# Substitutions in a nanobody against a C1q domain-containing protein

The target, a C1q domain-containing protein from Percomorphaceae: KITLQPQASIISPQVAFSVSLADSGELYKGPCADKTLVFKRVFSNIGNGYNPNTGMFTAPVGGAYFFTFNTFGYNSHTAGAILIKNNDIQGVSADGADSSSNSVLLSLAPGDTLHLQLWDNGQVFDNANAHTTFTGFLLHPTTK

The starting nanobody: EVQLVESGGGLVQAGGSLRLSCVASGIKRRWPSGAWYRQPPGNERDWVATIEDPDSYLADSVKGRFTVSRDNAKNTLYLQMNSLEPEDTATYYCWDVVADIWGQGTLVTVSS

Backbone model:
């Protein structure tokens, strides 16, 4: 039996979340005026960075963070979302008729927030199969 | 093993001040990368402050009222809370990101 010993240079601070939009049943979000996507189903939320009541990820430590998100459209609606950092559009988006995604590595300071915003006149869909998702984790902290 | 103990909480009237401490024991490295969180009654645990020398970072809701600092000789993280408001009522936690451990928390109650 192999016993794994952590290596100091590999074990980094633990900030990670993975969430999907619908916590039960089917969910359609949009078109609507309040375009903030609030992901209610929590697969993981290490470091408590993601708030499933507001839809906001808040970085508790500075560093390089990886984010990825998927959007799923149903009934030929345009399914799209854009990543918002500190209430500013980051130009990182995904859109499409069926399924689309995008990923980004961002340098964040403690207190920086991120959330996903639905495209104007767009609609996304989710159910128990986790079609519309948002995932992020700390890759490399600023402080060693 | 690393353990974190928060102290300094209590009942205080609005406009008052408290200073919270988080003492780390069992640490073989410099004080943990220090963050303060708070959990209001019935809510999620929210980020409040982080110290990453030489800089400190504070949530917008507490900027200008709270200050975070540490004393490396004592392995202690501090949260100075001034001009307290009833909305600041919460259990306050410190967190060591490297060990991924939390303290037991210290309750702060701010009355009108």
């Amino acid at each position: 039996k192999i016993t794994l010993q952590p290596q100091a240079s590999i074990i980094s601070p633990q900030v990670a979340f993975s969430v999907s939009l619908a916590d039960s049943g089917e969910l359609y979000k949009g078109p609507c005026a309040d375009k903030t996507l609030v992901f209610k189903r929590v697969f993981s939320n290490i470091g408590n960075g993601y708030n499933p009541n507001t839809g906001m990820f808040t970085a508790p430590v500075g560093g390089a963070y990886f984010f990825t998100f998927n959007t799923f459209g149903y009934n030929s609606h345009t399914a799209g979302a854009i990543l918002i950092k500190n209430n500013d559009i980051q130009g990182v988006s995904a859109d499409g008729a069926d399924s689309s995604s995008n990923s980004v590595l961002l340098s964040l300071a403690p207190g920086d927030t991120l959330h996903l915003q639905l495209w104007d006149n767009g609609q996304v869909f989710d159910n128990a199969n986790a079609h519309t998702t948002f995932t992020g984790f700390l890759l490399h902290p600023t402080t060693k | 093993e690393v353990q974190l103990v928060e102290s300094g909480g209590g009942l205080v009237q609005a406009g008052g001040s408290l200073r919270l401490s988080c003492v780390a024991s069992g640490i073989k490295r410099r004080w943990p990368s220090g963050a303060w969180y708070r959990q209001p009654p019935g809510n999620e645990r929210d980020w409040v402050a982080t110290i990453e020398d030489p800089d400190s970072y504070l949530a917008d809701s507490v900027k200008g009222r709270f200050t975070v600092s540490r004393d490396n000789a004592k392995n202690t993280l501090y949260l100075q809370m001034n001009s307290l408001e009833p909305e600041d009522t919460a259990t306050y936690y410190c967190w060591d990101v490297v060990a991924d451990i939390w303290g037991q928390g210290t309750l702060v109650t701010v009355s009108s």

Numbering is sequential along each chain, not by an antibody scheme. The site consists mostly of target loops, which offer nonpolar surfaces at P13, P60, V61 and P110. Binder framework residue Y37 and CDR2 residues T50 and E52 hydrogen-bond to the target backbone at G47, P60 and G62, respectively, while CDR3 lies against target P13 to V15.

Every structure and outcome here is a computed view of the interface, not a laboratory measurement. Each candidate is made from, and compared with, the incumbent, the best design so far.

## W95F

Q: What happens when W95F shrinks an aromatic side chain in CDR3?

A: Predicted binding is much weaker. Binder W95 rests against target V15, G47 and P60, whereas the candidate cannot be placed reliably. Phenylalanine may be too small to span that surface.

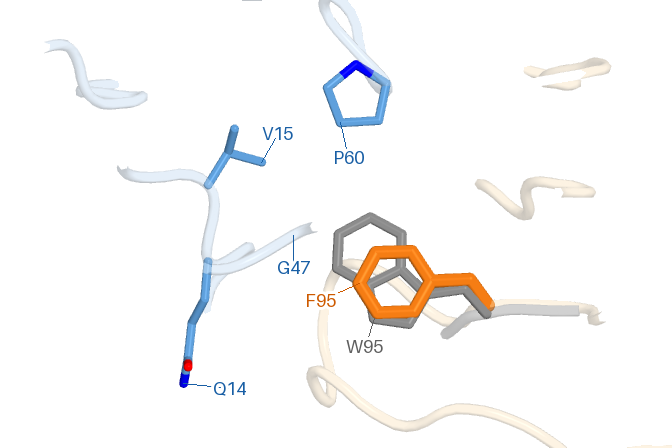
W95F beside target Q14, V15, G47 and P60, with the old side chain gray, the new one orange and target residues blue. Only one of the repeated predictions is pictured each time, with dashes for its possible hydrogen bonds; some don't hold up in repeat predictions, and the text doesn't count them.

## T50Y/Y57V

Q: How does T50Y/Y57V, which relocates a ring within CDR2, fare?

A: It gives far weaker predicted binding. In the incumbent, both residues touch target P110, and binder T50 hydrogen-bonds to the backbone of target P60. The candidate's placement is uncertain, and neither substitution can be blamed separately.

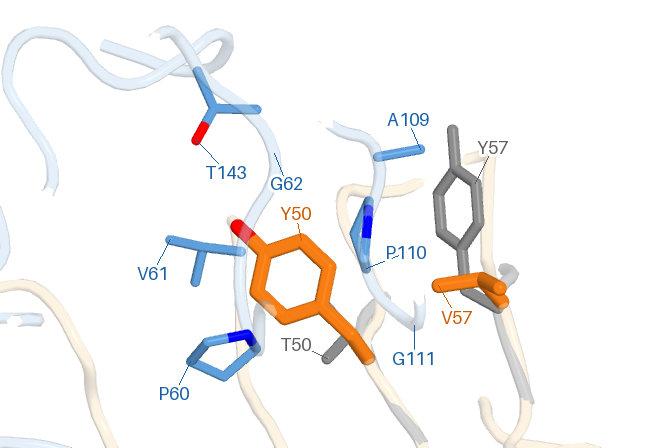
T50Y/Y57V laid onto the earlier pose, near target P60 and P110.

## V97T

Q: What follows when V97T trades a CDR3 methyl group for a hydroxyl?

A: Predicted binding is stronger, and this candidate becomes the incumbent. Threonine keeps valine's contacts with target P13 and V61 and adds a backbone-to-backbone hydrogen bond with target Q14. The hydroxyl does not make that bond, so it may help indirectly by adjusting the loop.

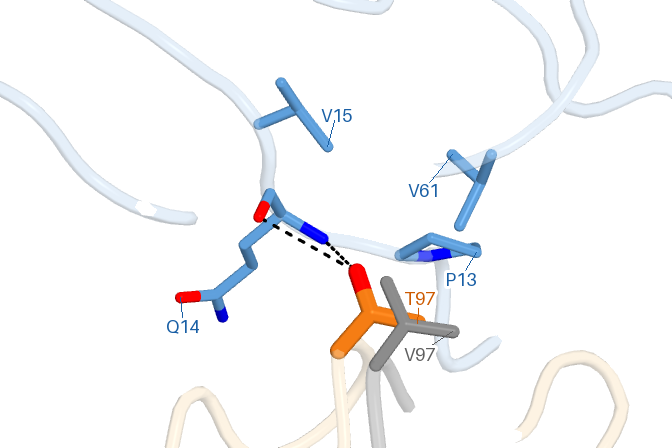
V97T beside target P13, Q14 and V61.

## D100G

Q: D100G removes a CDR3 side chain. With what effect?

A: Predicted binding weakens. Aspartate lies against target Q14, which glycine only grazes. A hydrogen bond appears between binder D46 and target N51, but apparently does not offset the lost packing or glycine's added flexibility.

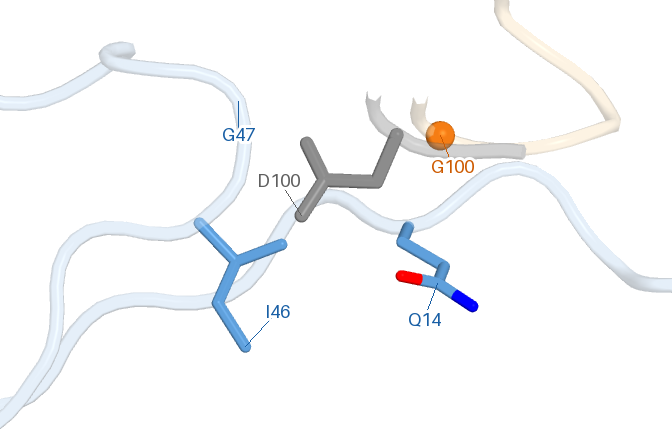
D100G beside target Q14, I46 and G47.

## Y57L

Q: What does Y57L, aromatic to aliphatic in CDR2, do?

A: It makes predicted binding much weaker. Tyrosine sits against target P110, while leucine yields no dependable arrangement. Aromatic faces pair well with proline rings, so hydrophobicity alone is probably insufficient here.

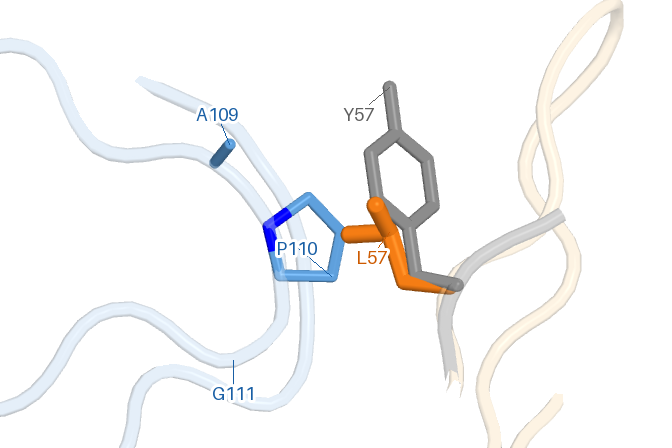
Y57L laid onto the earlier pose, near target A109, P110 and G111.

## T50P/D100R

Q: What about T50P/D100R, spanning CDR2 and CDR3?

A: Predicted binding is far weaker, with no trustworthy complex. Proline lacks the groups threonine could use to donate a hydrogen bond to the backbone of target P60, and arginine brings bulk and opposite charge where aspartate meets target Q14. Either could be responsible.

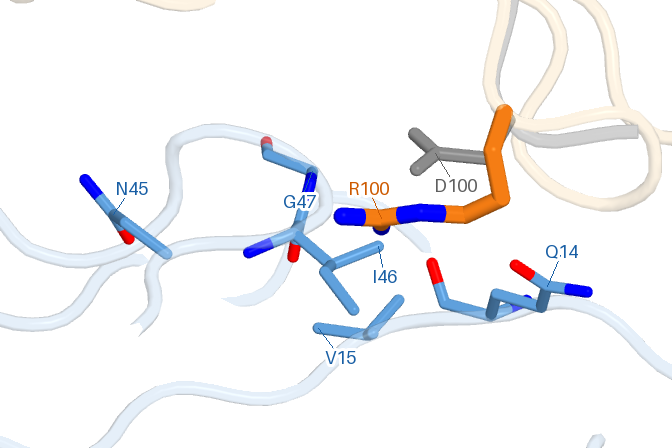
D100R laid onto the earlier pose, near target Q14, I46 and G47.

## Y57D/T97Y

Q: Y57D/T97Y takes a tyrosine from CDR2 and adds one to CDR3. What results?

A: Much weaker predicted binding results, and the docking is uncertain. Aspartate puts charge where a ring covers target P110, while the new tyrosine may crowd threonine's place by target P13 and V61. Their effects cannot be separated.

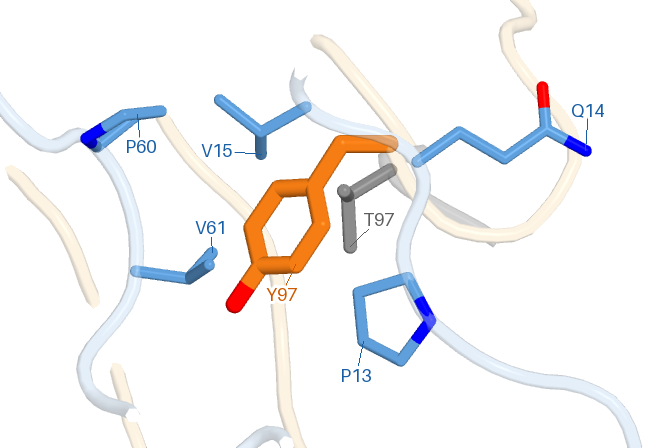
T97Y laid onto the earlier pose, near target P13, Q14 and V61.

## T97K

Q: How does the long, positive side chain of T97K compare?

A: Predicted binding is much weaker. Threonine's contacts with target P13, Q14 and V61 give way to an unresolved interface. Burying a charge beside proline and valine is plausibly costly.

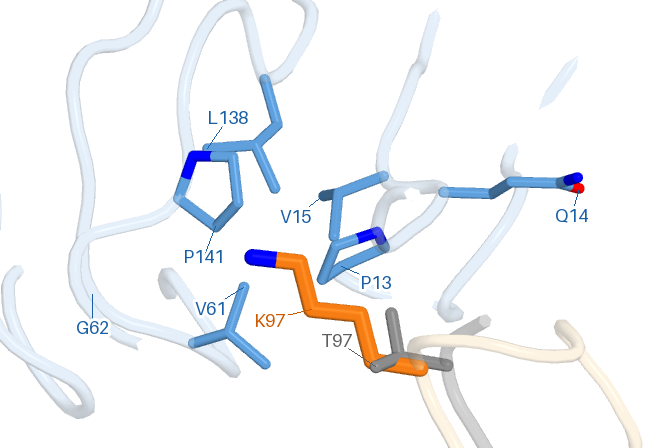
T97K laid onto the earlier pose, near target P13, V61 and P141.

## T97M

Q: And the long, neutral side chain of T97M?

A: Predicted binding is stronger, and M97 is carried forward. Methionine nestles against target Q14 and V61, though threonine's contact with target P13 and its backbone hydrogen bond disappear. Set beside lysine, this suggests that the position accepts a long, flexible chain provided it is uncharged.

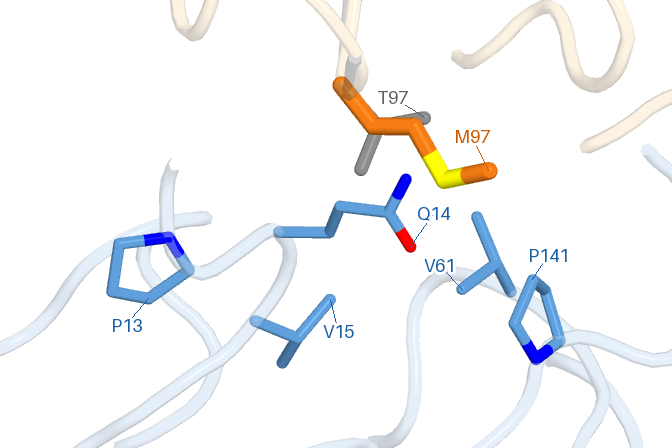
T97M beside target P13, Q14 and V61.

## P32E/M97I

Q: What comes of P32E/M97I, adding an acid to CDR1 and branching to CDR3?

A: Predicted binding becomes far weaker. Isoleucine retains methionine's contacts with target Q14 and V61. Binder P32 leans on target T143 and K144, but glutamate merely brushes the latter. Binder S33 and E52 lose target T143, and binder W102 loses target N48, although binder Y37 gains target P60. The losses cluster near the target's C-terminal end, but neither substitution is tested alone.

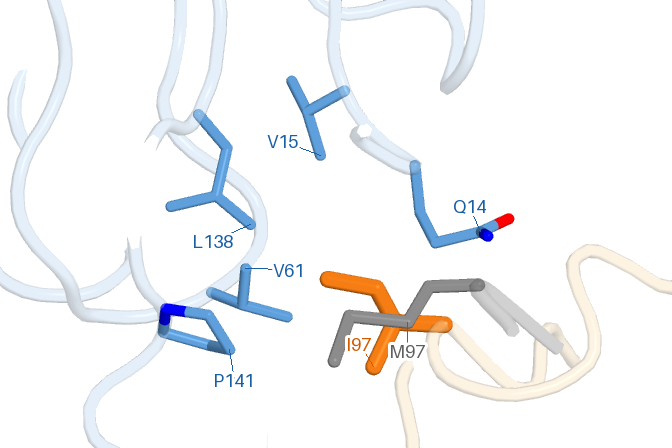
M97I beside target Q14, V15 and V61.

## P32V/S33Y

Q: Where does P32V/S33Y, changing adjacent CDR1 residues, lead?

A: To stronger predicted binding and a new incumbent. Valine gives up proline's contacts with target T143 and K144, and binder E52 also leaves target T143. Tyrosine loses serine's hydrogen bond to target T143, but keeps target V61 and reaches target I11 and P141. Covering this nonpolar patch may explain the gain, though valine could contribute through loop shape.

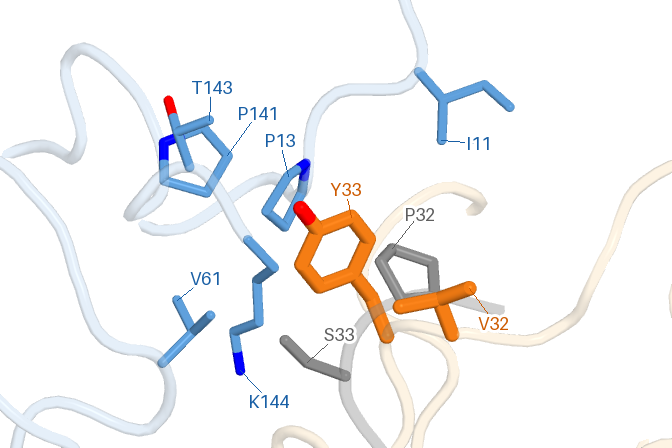
P32V/S33Y beside target I11, V61, P141 and T143.

## Y33F

Q: What if Y33F removes that tyrosine's hydroxyl?

A: Predicted binding is weaker, so Y33 stays. The ring still meets target V61 and P141 but exchanges target I11 for P13. No hydrogen bond to the target is seen for the hydroxyl, so it may instead help position the ring.

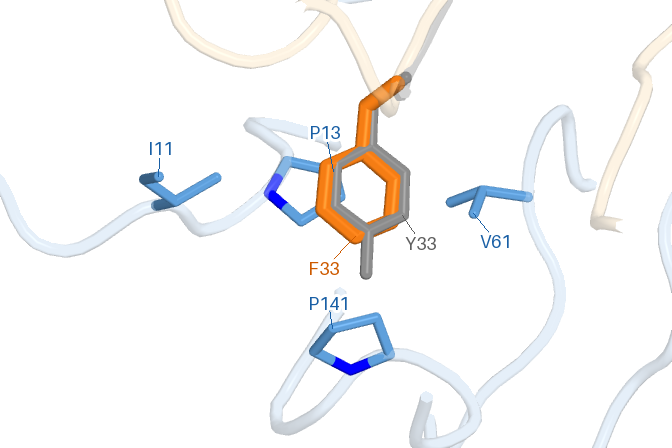
Y33F beside target I11, P13, V61 and P141.

## D53E

Q: D53E lengthens a CDR2 acid. What is the effect?

A: Predicted binding is essentially unchanged, and the incumbent keeps D53. Both acids only skim target K144, consistent with a position at the rim.

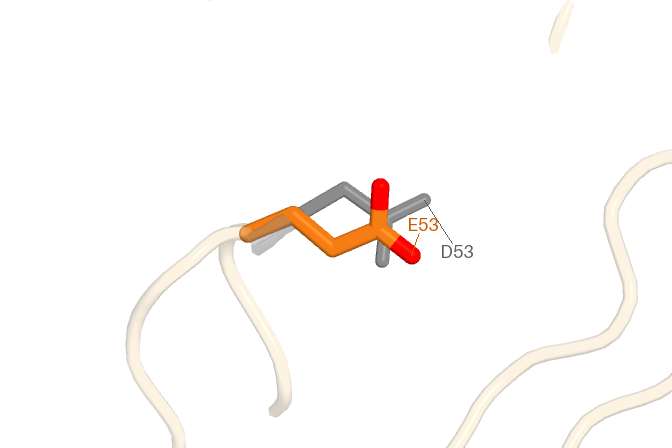
D53E, with no target residue close enough to be drawn.

## D53A/V98M

Q: How does D53A/V98M, trimming CDR2 and enlarging a CDR3 side chain, turn out?

A: Its predicted binding is much weaker, and no convincing placement emerges. Binder D53 hardly reaches target K144, whereas binder V98 contacts target I11 and makes a backbone hydrogen bond to target Q14. Position 98 has more to lose, but the acid's removal could also matter.

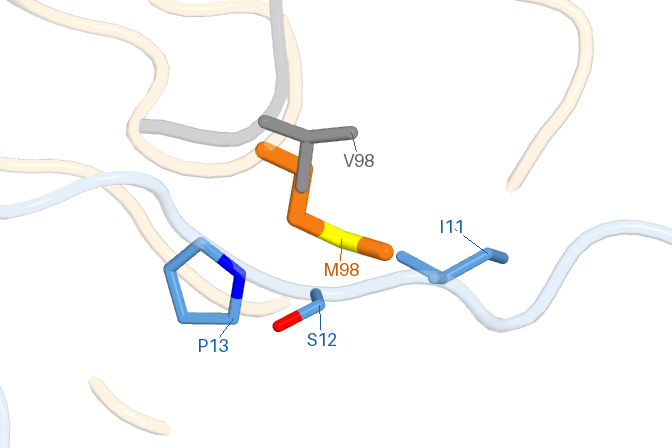
V98M laid onto the earlier pose, near target I11, S12 and P13.

## R29T/Y57F

Q: What happens with R29T/Y57F, removing a CDR1 charge and a CDR2 hydroxyl?

A: Predicted binding weakens sharply. Neither residue at binder position 29 steadily contacts the target. Phenylalanine keeps target P110 but loses tyrosine's contact with target A109. Binder D46 loses its hydrogen bond to target N51, while binder Y37 and V98 gain target N48 and S12, respectively. These mixed changes do not clearly explain so large a drop.

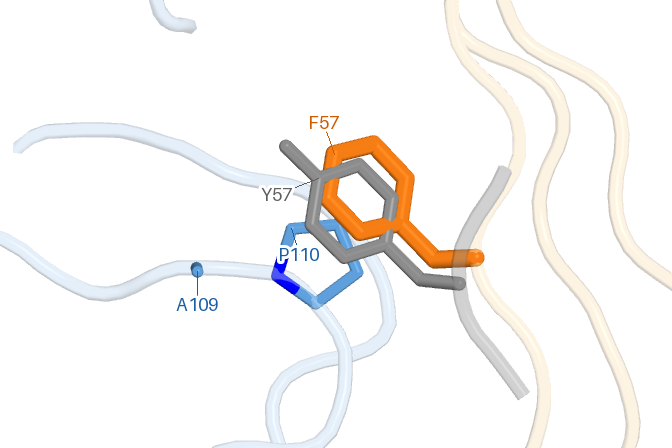
Y57F beside target A109 and P110.

## E52H

Q: What does E52H, putting an imidazole ring in CDR2, bring?

A: It brings much weaker predicted binding. Glutamate hydrogen-bonds to the backbone of target G62 and lies along target P110; with histidine, the complex is poorly defined. The ring may lack the reach or geometry for that bond.

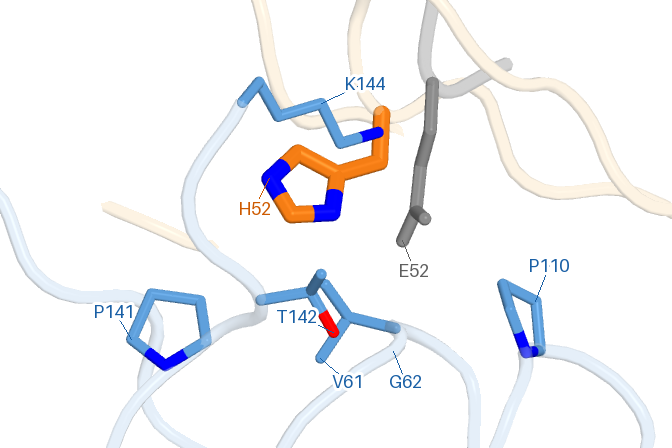
E52H laid onto the earlier pose, near target G62 and P110.

## R29W

Q: How does R29W, a large aromatic in CDR1, fare?

A: Predicted binding is far weaker, and the nanobody finds no reliable position. Arginine has no persistent target contact here, so the contacts do not explain the result. An effect on loop conformation is possible.

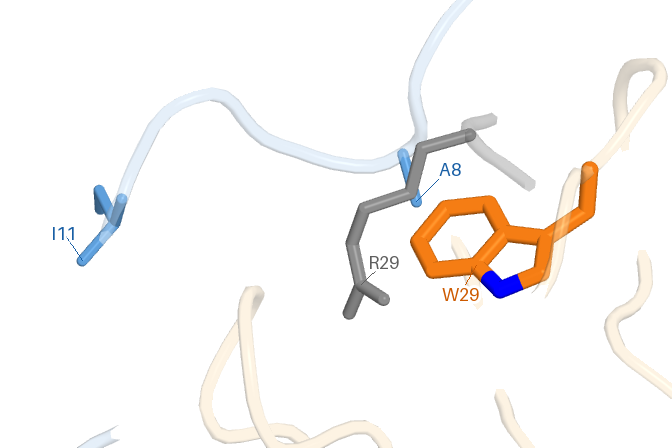
R29W beside target A8 and I11.

## E52K

Q: What follows when E52K reverses a CDR2 charge?

A: Predicted binding is much weaker. Glutamate engages target G62 and P110, whereas lysine leaves the docking in doubt. Lysine's ammonium group cannot accept a hydrogen bond, so, together with histidine, it suggests a need for a well-placed acceptor.

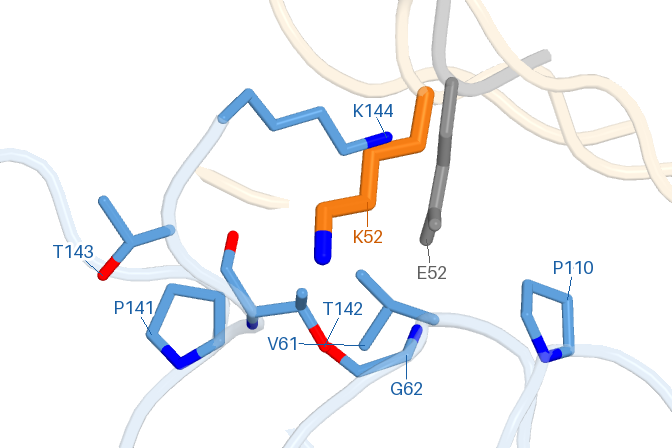
E52K laid onto the earlier pose, near target G62, P110 and K144.

## What this target wants

The best design carries P32V/S33Y/V97M relative to the start: EVQLVESGGGLVQAGGSLRLSCVASGIKRRWVYGAWYRQPPGNERDWVATIEDPDSYLADSVKGRFTVSRDNAKNTLYLQMNSLEPEDTATYYCWDMVADIWGQGTLVTVSS

Its predicted binding is much stronger than the starting nanobody's, and its interface is modelled with confidence.

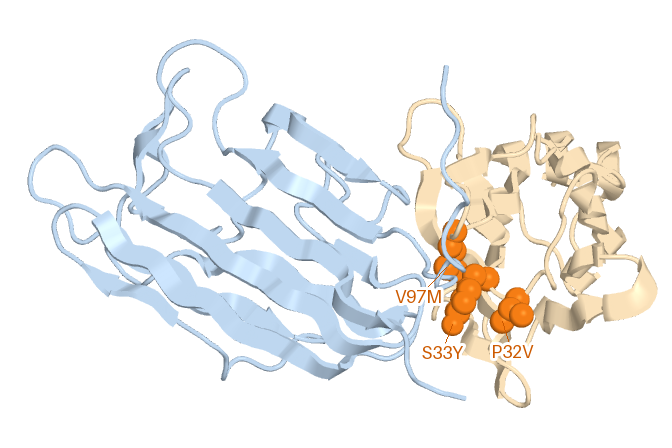
The whole final complex, with the target pale blue, the binder pale orange and the side chains changed by P32V/S33Y/V97M as orange spheres.

The predictions favor aromatic cover for the target's nonpolar loops. Binder W95 lies over target G47 and P60, binder Y57 over target A109 and P110, and binder Y33, introduced alongside V32, over target I11, V61 and P141. At binder position 97, flexible, uncharged methionine does best of those tried, ending up against target P13 and V61. Nearby, binder V98 and D100 engage target Q14.

They also favor keeping polar partners for the target backbone: binder E52 for target G62 and, less certainly because it never changes alone, binder T50 for target P60. Binder framework residues Y37, E44, R45, D46, W47 and W102 complete the modelled interface, though no candidate tests them.

The predictions argue against a smaller ring at binder position 95, leucine at 57, phenylalanine at 33, lysine at 97, glycine at 100, and histidine or lysine at 52. They also disfavor tryptophan at 29, so a residue without steady target contact is not necessarily free to change.